# A nanobody against the flagellar protein FliL

Our target is FliL from Desulfovibrionaceae: MRHATLPRLLAALLVCLLWPQAGHTQADAVVRGGTAVYPGLDVNIADGGRLARLHIAFEAQCVDAPSAQMAASPQTREAILLFLRDKTATELATVPGKRQFKQDLMAVMNKAMGGPRVVRLYFLQLVVL

Our starting binder is this nanobody: QVQLQESGGGLVQAGGSLRLSCAASGRTFSRFTMGWYRQAPGKEREFVATISRSGNTYYADSVKGRFTISRDNAKNTVYLQMNSLKPEDTAVYYCAALRYPDPDTFSSDDDDYDYWGQGTQVTVSS

This is the structural model for those sequences.
Amino acid sequence: MRHATLPRLLAALLVCLLWPQAGHTQADAVVRGGTAVYPGLDVNIADGGRLARLHIAFEAQCVDAPSAQMAASPQTREAILLFLRDKTATELATVPGKRQFKQDLMAVMNKAMGGPRVVRLYFLQLVVL
Amino acid sequence: QVQLQESGGGLVQAGGSLRLSCAASGRTFSRFTMGWYRQAPGKEREFVATISRSGNTYYADSVKGRFTISRDNAKNTVYLQMNSLKPEDTAVYYCAALRYPDPDTFSSDDDDYDYWGQGTQVTVSS
């Protein structure tokens, strides 16, 4: 048997040249029926001139399965991450501040999705470290 | 629309065990995610354990391996089995219900829960 033919050598080079460079630090969202599951997002946030870490894990209950797919999409996840980066440890330190954060997060997701497709959020973790 | 009543609290020595029950009155218990919370004097209410409609469980780190949440839909009751009790487990324990989530959904955030019981006192002596 031959080790390589011209088509195999060209295919191997093309695969190497087309191989994506990946650097991923955030867990992907997953879909469960009509629910988008965010098992963990981590961002640095401001804490009075220092950085703190915000960690959230939550589920977004949506109106239907297509909406859950949109809620889990990279576009929606990007909007969530931008929103999280604008938070401060001070505003998340209080019960009213955490409540406002949850309302605003749902609004950010719905804006990114072009309508009121997320109907409820359920939090597993909302922690500033 | 739903009433929750805890029972089974009391005084127990450190290292002991206690089983809490929460009976639900009203409509369809099998459609609720159930949770246990506790509040010690002068502290904020804290999450203990939750069980989804389908029986999936999640625990606070402080109780993992010692506490077990379970449910009996035929009796409209959720349980908290508490083993290896410590003085820091002393608190009023509250049962809570989250109505009509997806079957696997659970939550550790008290704002997500719609109905709350009156609480039962657990006191662990050293």

The site lies mostly on the target's strands. There FliL offers a hydrophobic stretch, Y122, F123 and L124, along with polar side chains and the positive charges of R32 and R120. Its helical residues R99 and K102 add more positive charge. The nanobody meets this surface mainly through CDR3, with Y58 of CDR2 resting on target L124. We number each chain sequentially, without an antibody scheme.

Every structure and outcome here is a model's prediction, and none comes from an experiment. Each candidate is made from the best design so far, the working design, and compared with it.

## CDR3 along target Y122 and L124

We begin with P101R, which scores far below the starting design. Binder P101 only grazes target Y122, and with arginine there the model cannot place the nanobody reliably. So faint a contact hardly explains the loss. Perhaps proline helps shape the loop, or perhaps a long side chain lacks room in this setting.

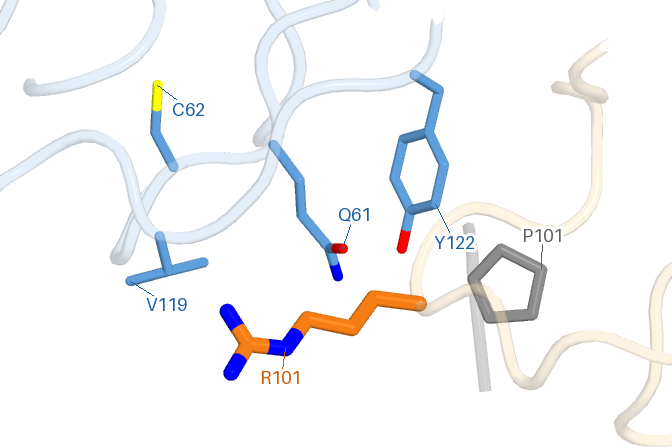
P101R is overlaid on the earlier pose, with the old side chain in gray, the new one in orange, and target Q61, C62, V119 and Y122 in blue. Here and below, any dashes link polar atoms that lie close in one sampled model; a bond that most other predictions lack is treated as absent in the text.

Next comes F106I, and predicted binding is improved. Binder F106 lies against target L124, and isoleucine keeps that contact. A smaller, branched side chain may fit the leucine more comfortably than a ring does, though the contacts show no difference. We carry F106I into the working design.

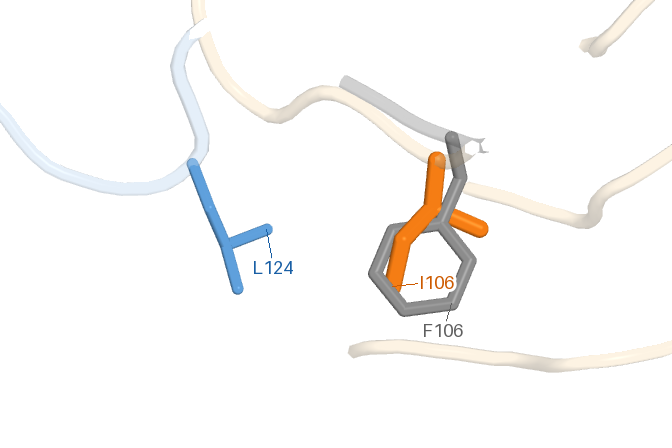
F106I is shown beside target L124.

The pair T105Y+S108T is predicted to be highly damaging. Binder T105 hydrogen-bonds to target R32 and E59 and leans on Y122. Binder S108 pairs backbone to backbone with target F123, and it both touches L124 and bonds to its backbone. The candidate has no dependable bound structure. Added bulk at either position could disturb these bonds, and we cannot divide the blame.

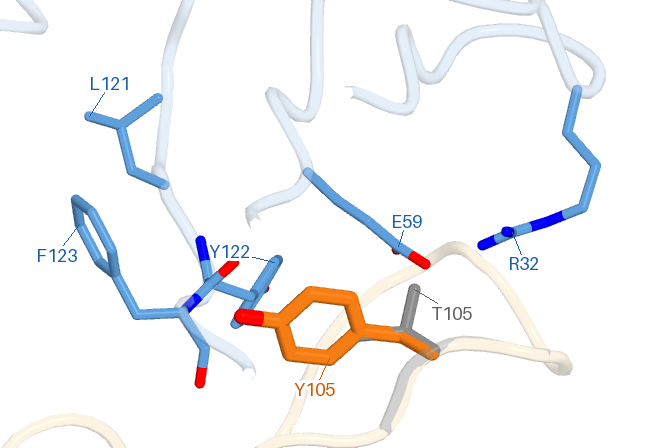
T105Y is overlaid on the earlier pose among target R32, E59, L121, Y122 and F123.

P101R, now alongside I106, underperforms the working design in silico by a wide margin. The proline lightly brushes target Q61 and Y122, and the arginine version again has no clear placement. Isoleucine at binder position 106 is evidently not enough to accommodate this edit.

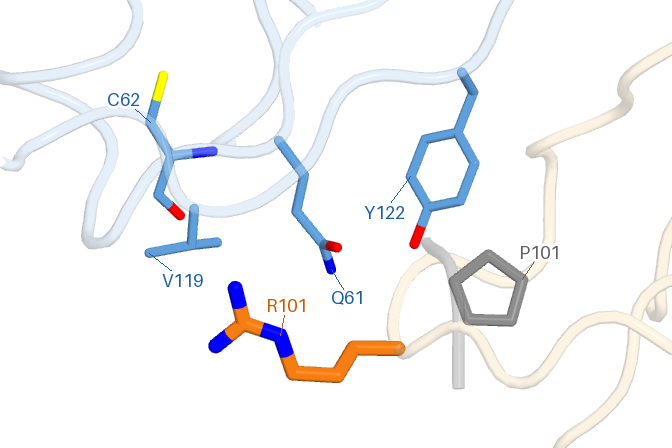
P101R is superimposed on the earlier pose near target Q61, C62, V119 and Y122.

## The loop's contacts with target R32, T35 and R120

With D102Y+T105Y, predicted binding is sharply reduced. Binder D102 hydrogen-bonds to target T35, while binder T105 bonds to target R32 and E59. Both short polar side chains become large rings, and no convincing complex emerges. Crowding is a plausible cause, but either edit could be responsible.

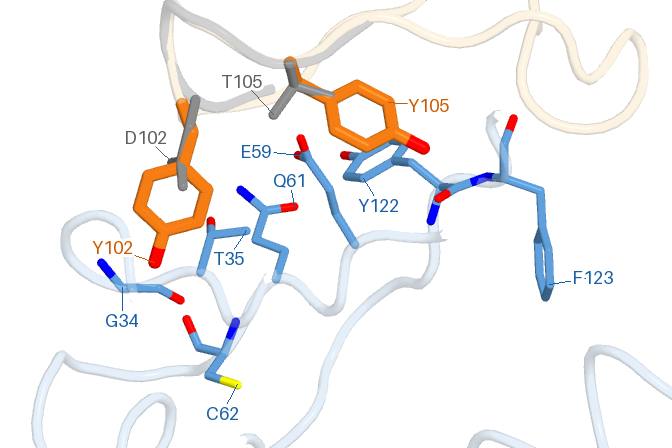
D102Y and T105Y are overlaid on the earlier pose with target G34, T35, E59, Q61, C62, Y122 and F123.

D104N leaves predicted binding essentially unchanged. In the working design, binder D104 rests against target R32, and asparagine does the same. The amide keeps roughly the shape of aspartate without its charge, which suggests that the charge matters little here. The working design retains D104.

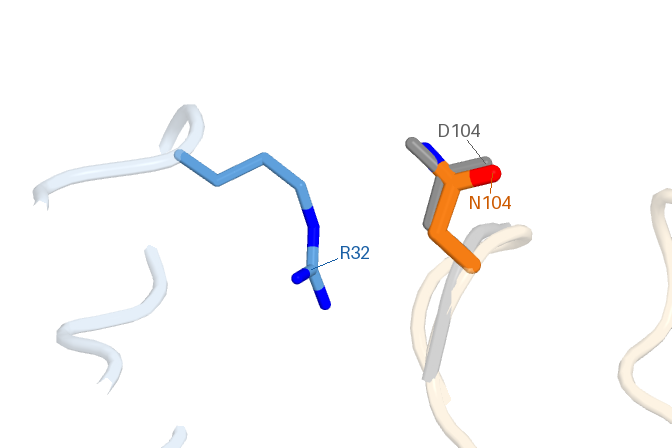
D104N appears next to target R32.

D112K is predicted to bind much worse. Binder D112 hydrogen-bonds through its own backbone to target R120, sits against Y122 and bonds to the backbone of F123. With lysine, the binding mode becomes uncertain. A longer, positive side chain probably suits neither those short-range contacts nor the nearby arginine.

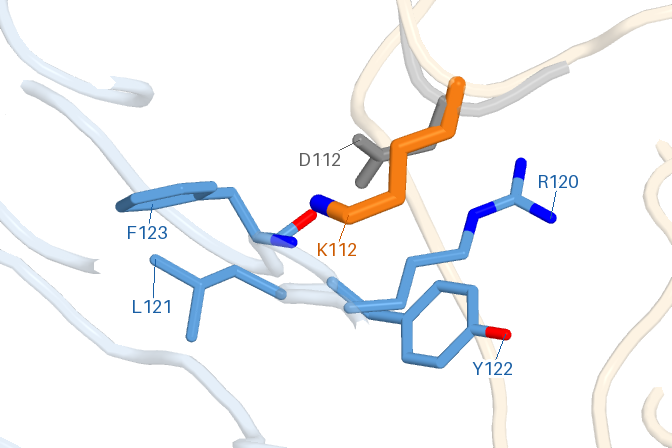
D112K is laid over the earlier pose beside target R120, L121, Y122 and F123.

## Around target Q61 and Y122

Now take Y100V, which strongly outperforms the working design in silico. Binder Y100, for all its size, only skims target Q61 and Y122, whereas valine settles against Y122. Elsewhere, binder D109 stops packing against target F123. The compact valine may let this part of CDR3 sit more snugly on the strand. Y100V joins the working design.

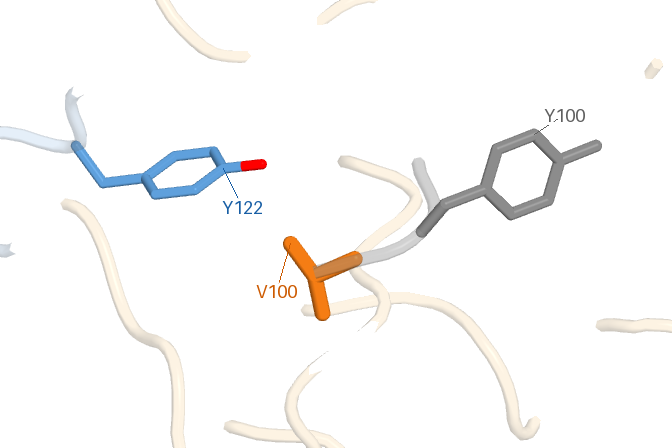
Y100V is shown with target Y122.

The candidate P101R+I106N scores above that design. Binder P101 by now lies against target Q61. Arginine keeps this contact and adds hydrogen bonds to the backbones of target G34 and C62, which proline cannot donate. Meanwhile, binder position 106 trades its packing against target L124 for glancing contacts with Y122 and L124.

The rest of the loop adjusts too. Binder S107 gains packing against target Y122 and loses its bond to the F123 backbone, while binder S108 gains such a bond. Binder D112 leaves target Y122 and forms a salt bridge with R120, and binder D111 loses its bridge to target K102.

Why is arginine acceptable now? The smaller V100 may have made room, or N106 may let the loop shift. We cannot separate those explanations or credit either edit alone. Both edits go forward, so the working design carries V100, R101 and N106.

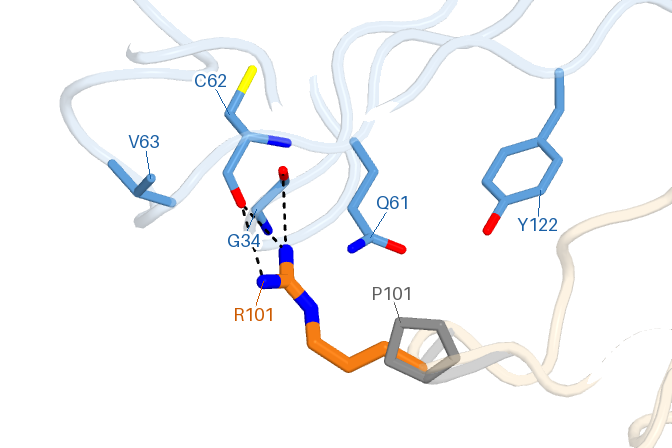
P101R is shown among target G34, Q61, C62, V63 and Y122.

## The middle of CDR3

D104S+S107A greatly reduces predicted binding. Binder D104 now both touches target R32 and forms a salt bridge with it, while binder S107 nestles against target Y122. The edited nanobody finds no reliable position. The earlier tolerance of D104N points some suspicion at S107A, but neither of these edits is tested alone.

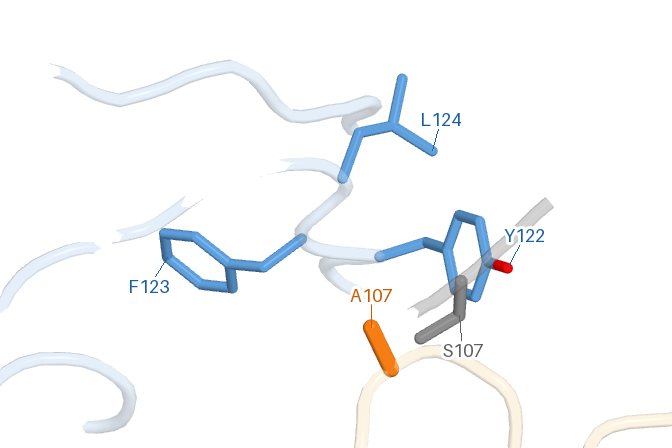
S107A appears with target Y122, F123 and L124.

D104Y is predicted to be tolerated, scoring about level with the working design. Tyrosine gives up the salt bridge to target R32 but still lies against that residue, as aromatic rings often do with arginine. As with asparagine, contact seems to be enough without the charge. We keep D104.

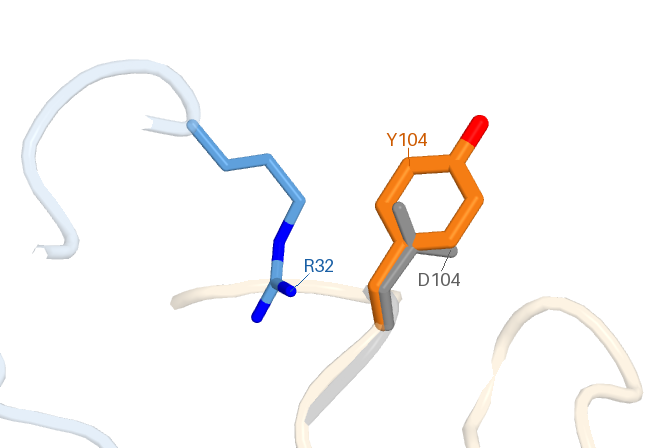
D104Y is drawn beside target R32.

D102I scores far below the working design. Binder D102 at this stage makes a salt bridge with target R32 as well as its hydrogen bond to T35. An isoleucine side chain can do neither, and the model gives no trustworthy complex. This position appears to depend on polar chemistry much more than binder position 104 does.

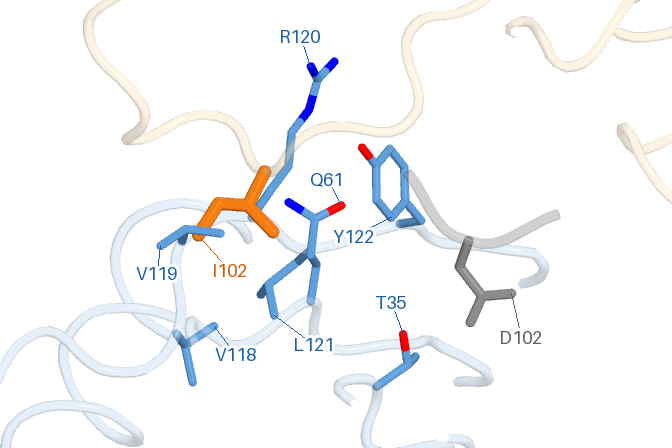
D102I is overlaid on the earlier pose with target T35, Q61, V118, V119, R120, L121 and Y122.

For T105F, the prediction is much worse binding. Binder T105 hydrogen-bonds to target E59 while touching Y122, a double role that suits threonine's hydroxyl and methyl groups. Phenylalanine removes the hydroxyl and adds bulk, leaving the pose unresolved. Since both T105Y candidates also fare badly, a ring may simply be too large here.

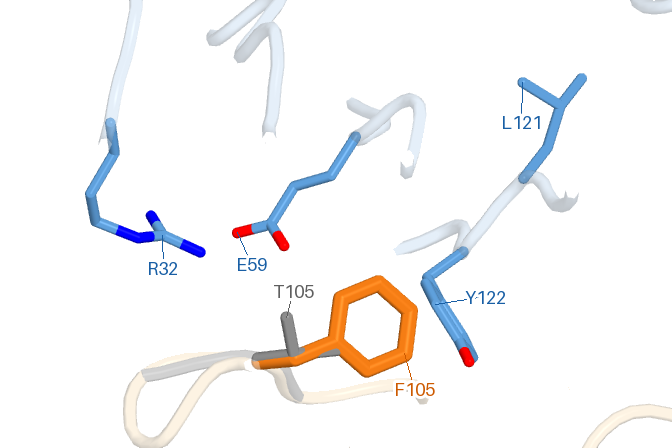
T105F is superimposed on the earlier pose near target R32, E59, L121 and Y122.

S107W underperforms severely in silico. Binder S107 fits against target Y122, right beside the backbone pairing made by binder S108. The tryptophan candidate cannot be placed with any certainty. Its large ring could well push the loop away from the target strand.

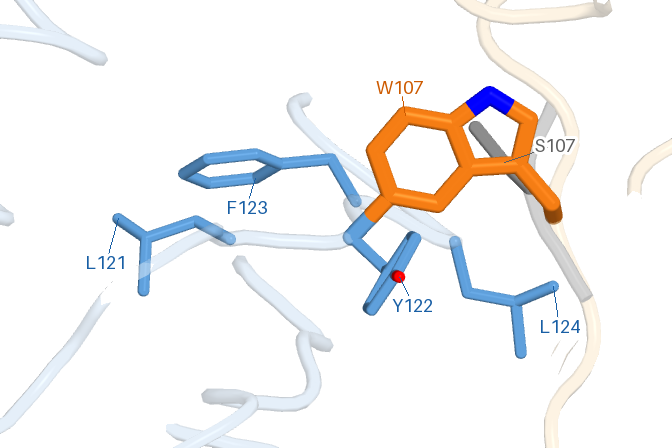
S107W is shown with target L121, Y122, F123 and L124.

With R101E, predicted binding is reduced. Binder R101 bonds to the backbones of target G34 and C62 and rests on Q61, whereas glutamate loses those bonds and only grazes Q61. That fits the chemistry, since arginine can donate hydrogen bonds to backbone carbonyls and a carboxylate cannot. The comparison supports a useful role for R101 in this version of the loop, and it stays.

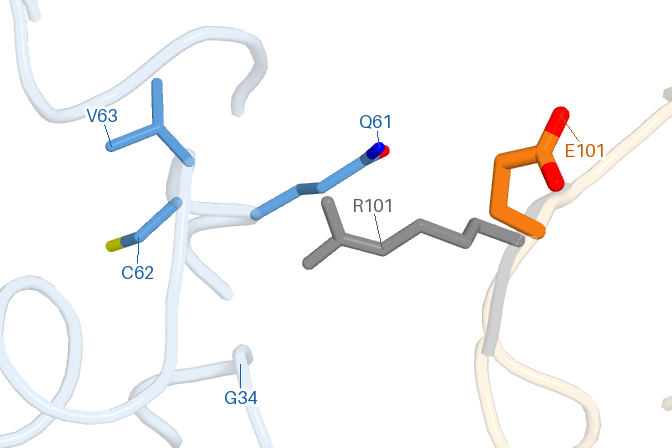
R101E appears among target G34, Q61, C62 and V63.

## CDR1 and the CDR3 contact with target E59

R31S+T105F is predicted to be very damaging. Binder R31, in CDR1, has no lasting contact with the target, while binder T105 engages target E59 and Y122. No well-defined complex results. T105F alone already produces a large loss, so we learn little about R31S.

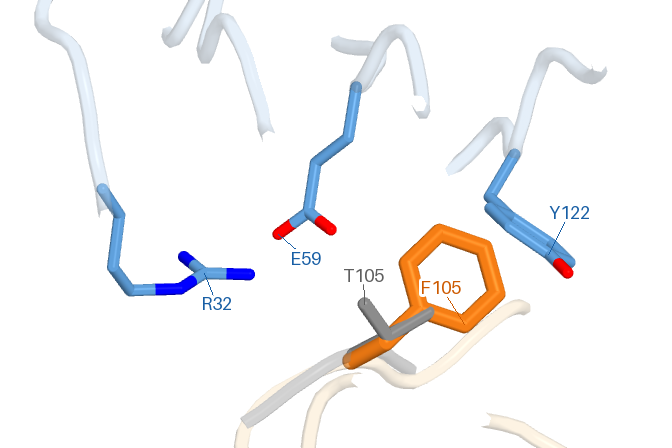
T105F is laid over the earlier pose beside target R32, E59 and Y122.

## The aspartates facing target K102, R120 and R32

D109I scores far below the working design. Binder D109 forms a salt bridge with K102 on a target helix, and with isoleucine the nanobody's placement is unclear. The likely cost is that a hydrophobic side chain offers the lysine no charged partner.

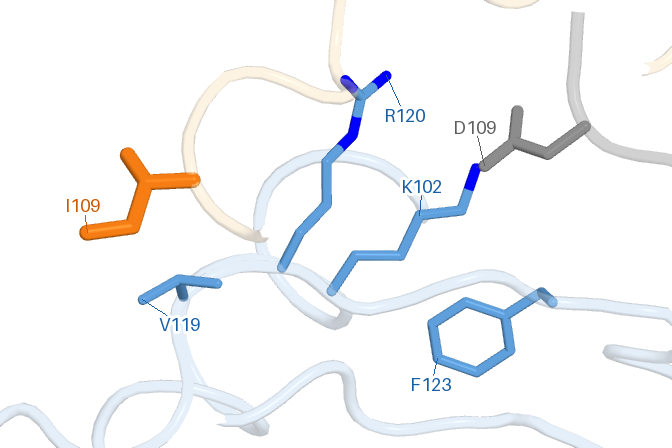
D109I is overlaid on the earlier pose with target K102, V119, R120 and F123.

Under D102R+D112F, predicted binding falls steeply. Binder D102 engages target R32 and T35, and binder D112 pairs with target R120. The edits reverse one charge and replace the other with a ring, and no credible pose remains. Single edits at each position also score far lower, so both changes may contribute.

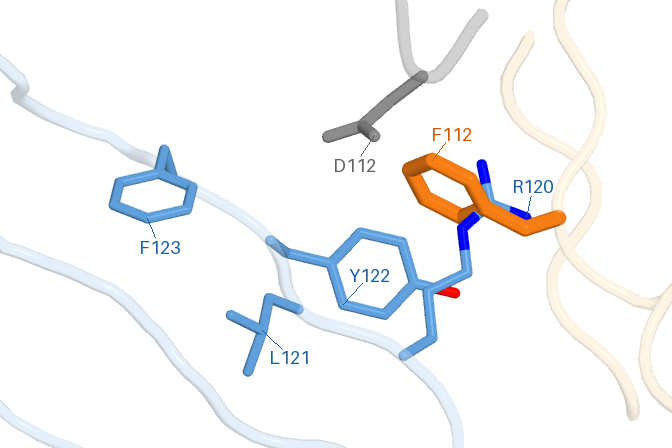
D112F is superimposed on the earlier pose near target R120, L121, Y122 and F123.

## The interface as a whole

The best design of the series carries Y100V+P101R+F106N relative to the start, with position 106 passing through isoleucine on the way. It is predicted to bind far better than the starting nanobody, and its interface is modelled with confidence.

Here is its sequence: QVQLQESGGGLVQAGGSLRLSCAASGRTFSRFTMGWYRQAPGKEREFVATISRSGNTYYADSVKGRFTISRDNAKNTVYLQMNSLKPEDTAVYYCAALRVRDPDTNSSDDDDYDYWGQGTQVTVSS

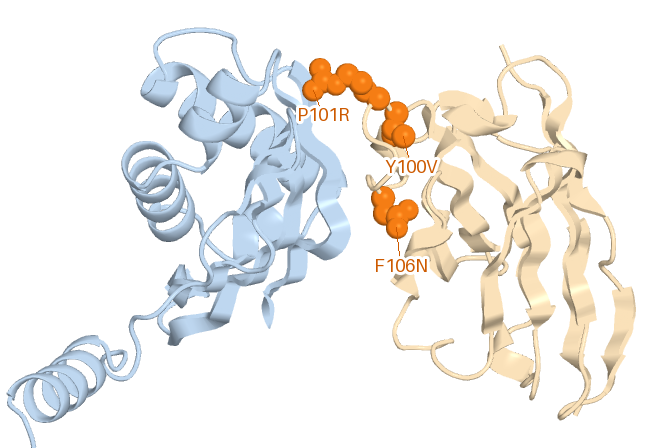
The whole complex is shown with the target in pale blue, the binder in pale orange, and the side chains that differ from the start as orange spheres.

So what does FliL want from a binder? The predictions favor a CDR3 that lies closely along the target strand from Y122 to L124. Binder S108 supplies the pairing with the target backbone, and binder Y58 covers target L124. Binder L98, V100, T105 and S107 gather around target Y122. Valine is preferred to tyrosine at binder position 100, and the small hydroxyl side chains at 105 and 107 are preferred to the aromatic rings tried there.

Around that core, the predictions favor acids facing the target's positive charges. Binder D102 meets target R32 and T35, binder D109 meets target K102, and binder D112 meets target R120. Binder D111 also pairs with target R99, though no candidate tests it. Binder position 104 is more permissive, accepting asparagine or tyrosine with little predicted change.

At binder position 101, arginine reaches the backbone of target G34 and C62, but it is favored only in the company of V100 and N106. For predicted binding, then, we would avoid R101 next to Y100, an acid at 101, bulky rings at 105 or 107, and hydrophobic or positive replacements for the binder's aspartates at 102, 109 and 112.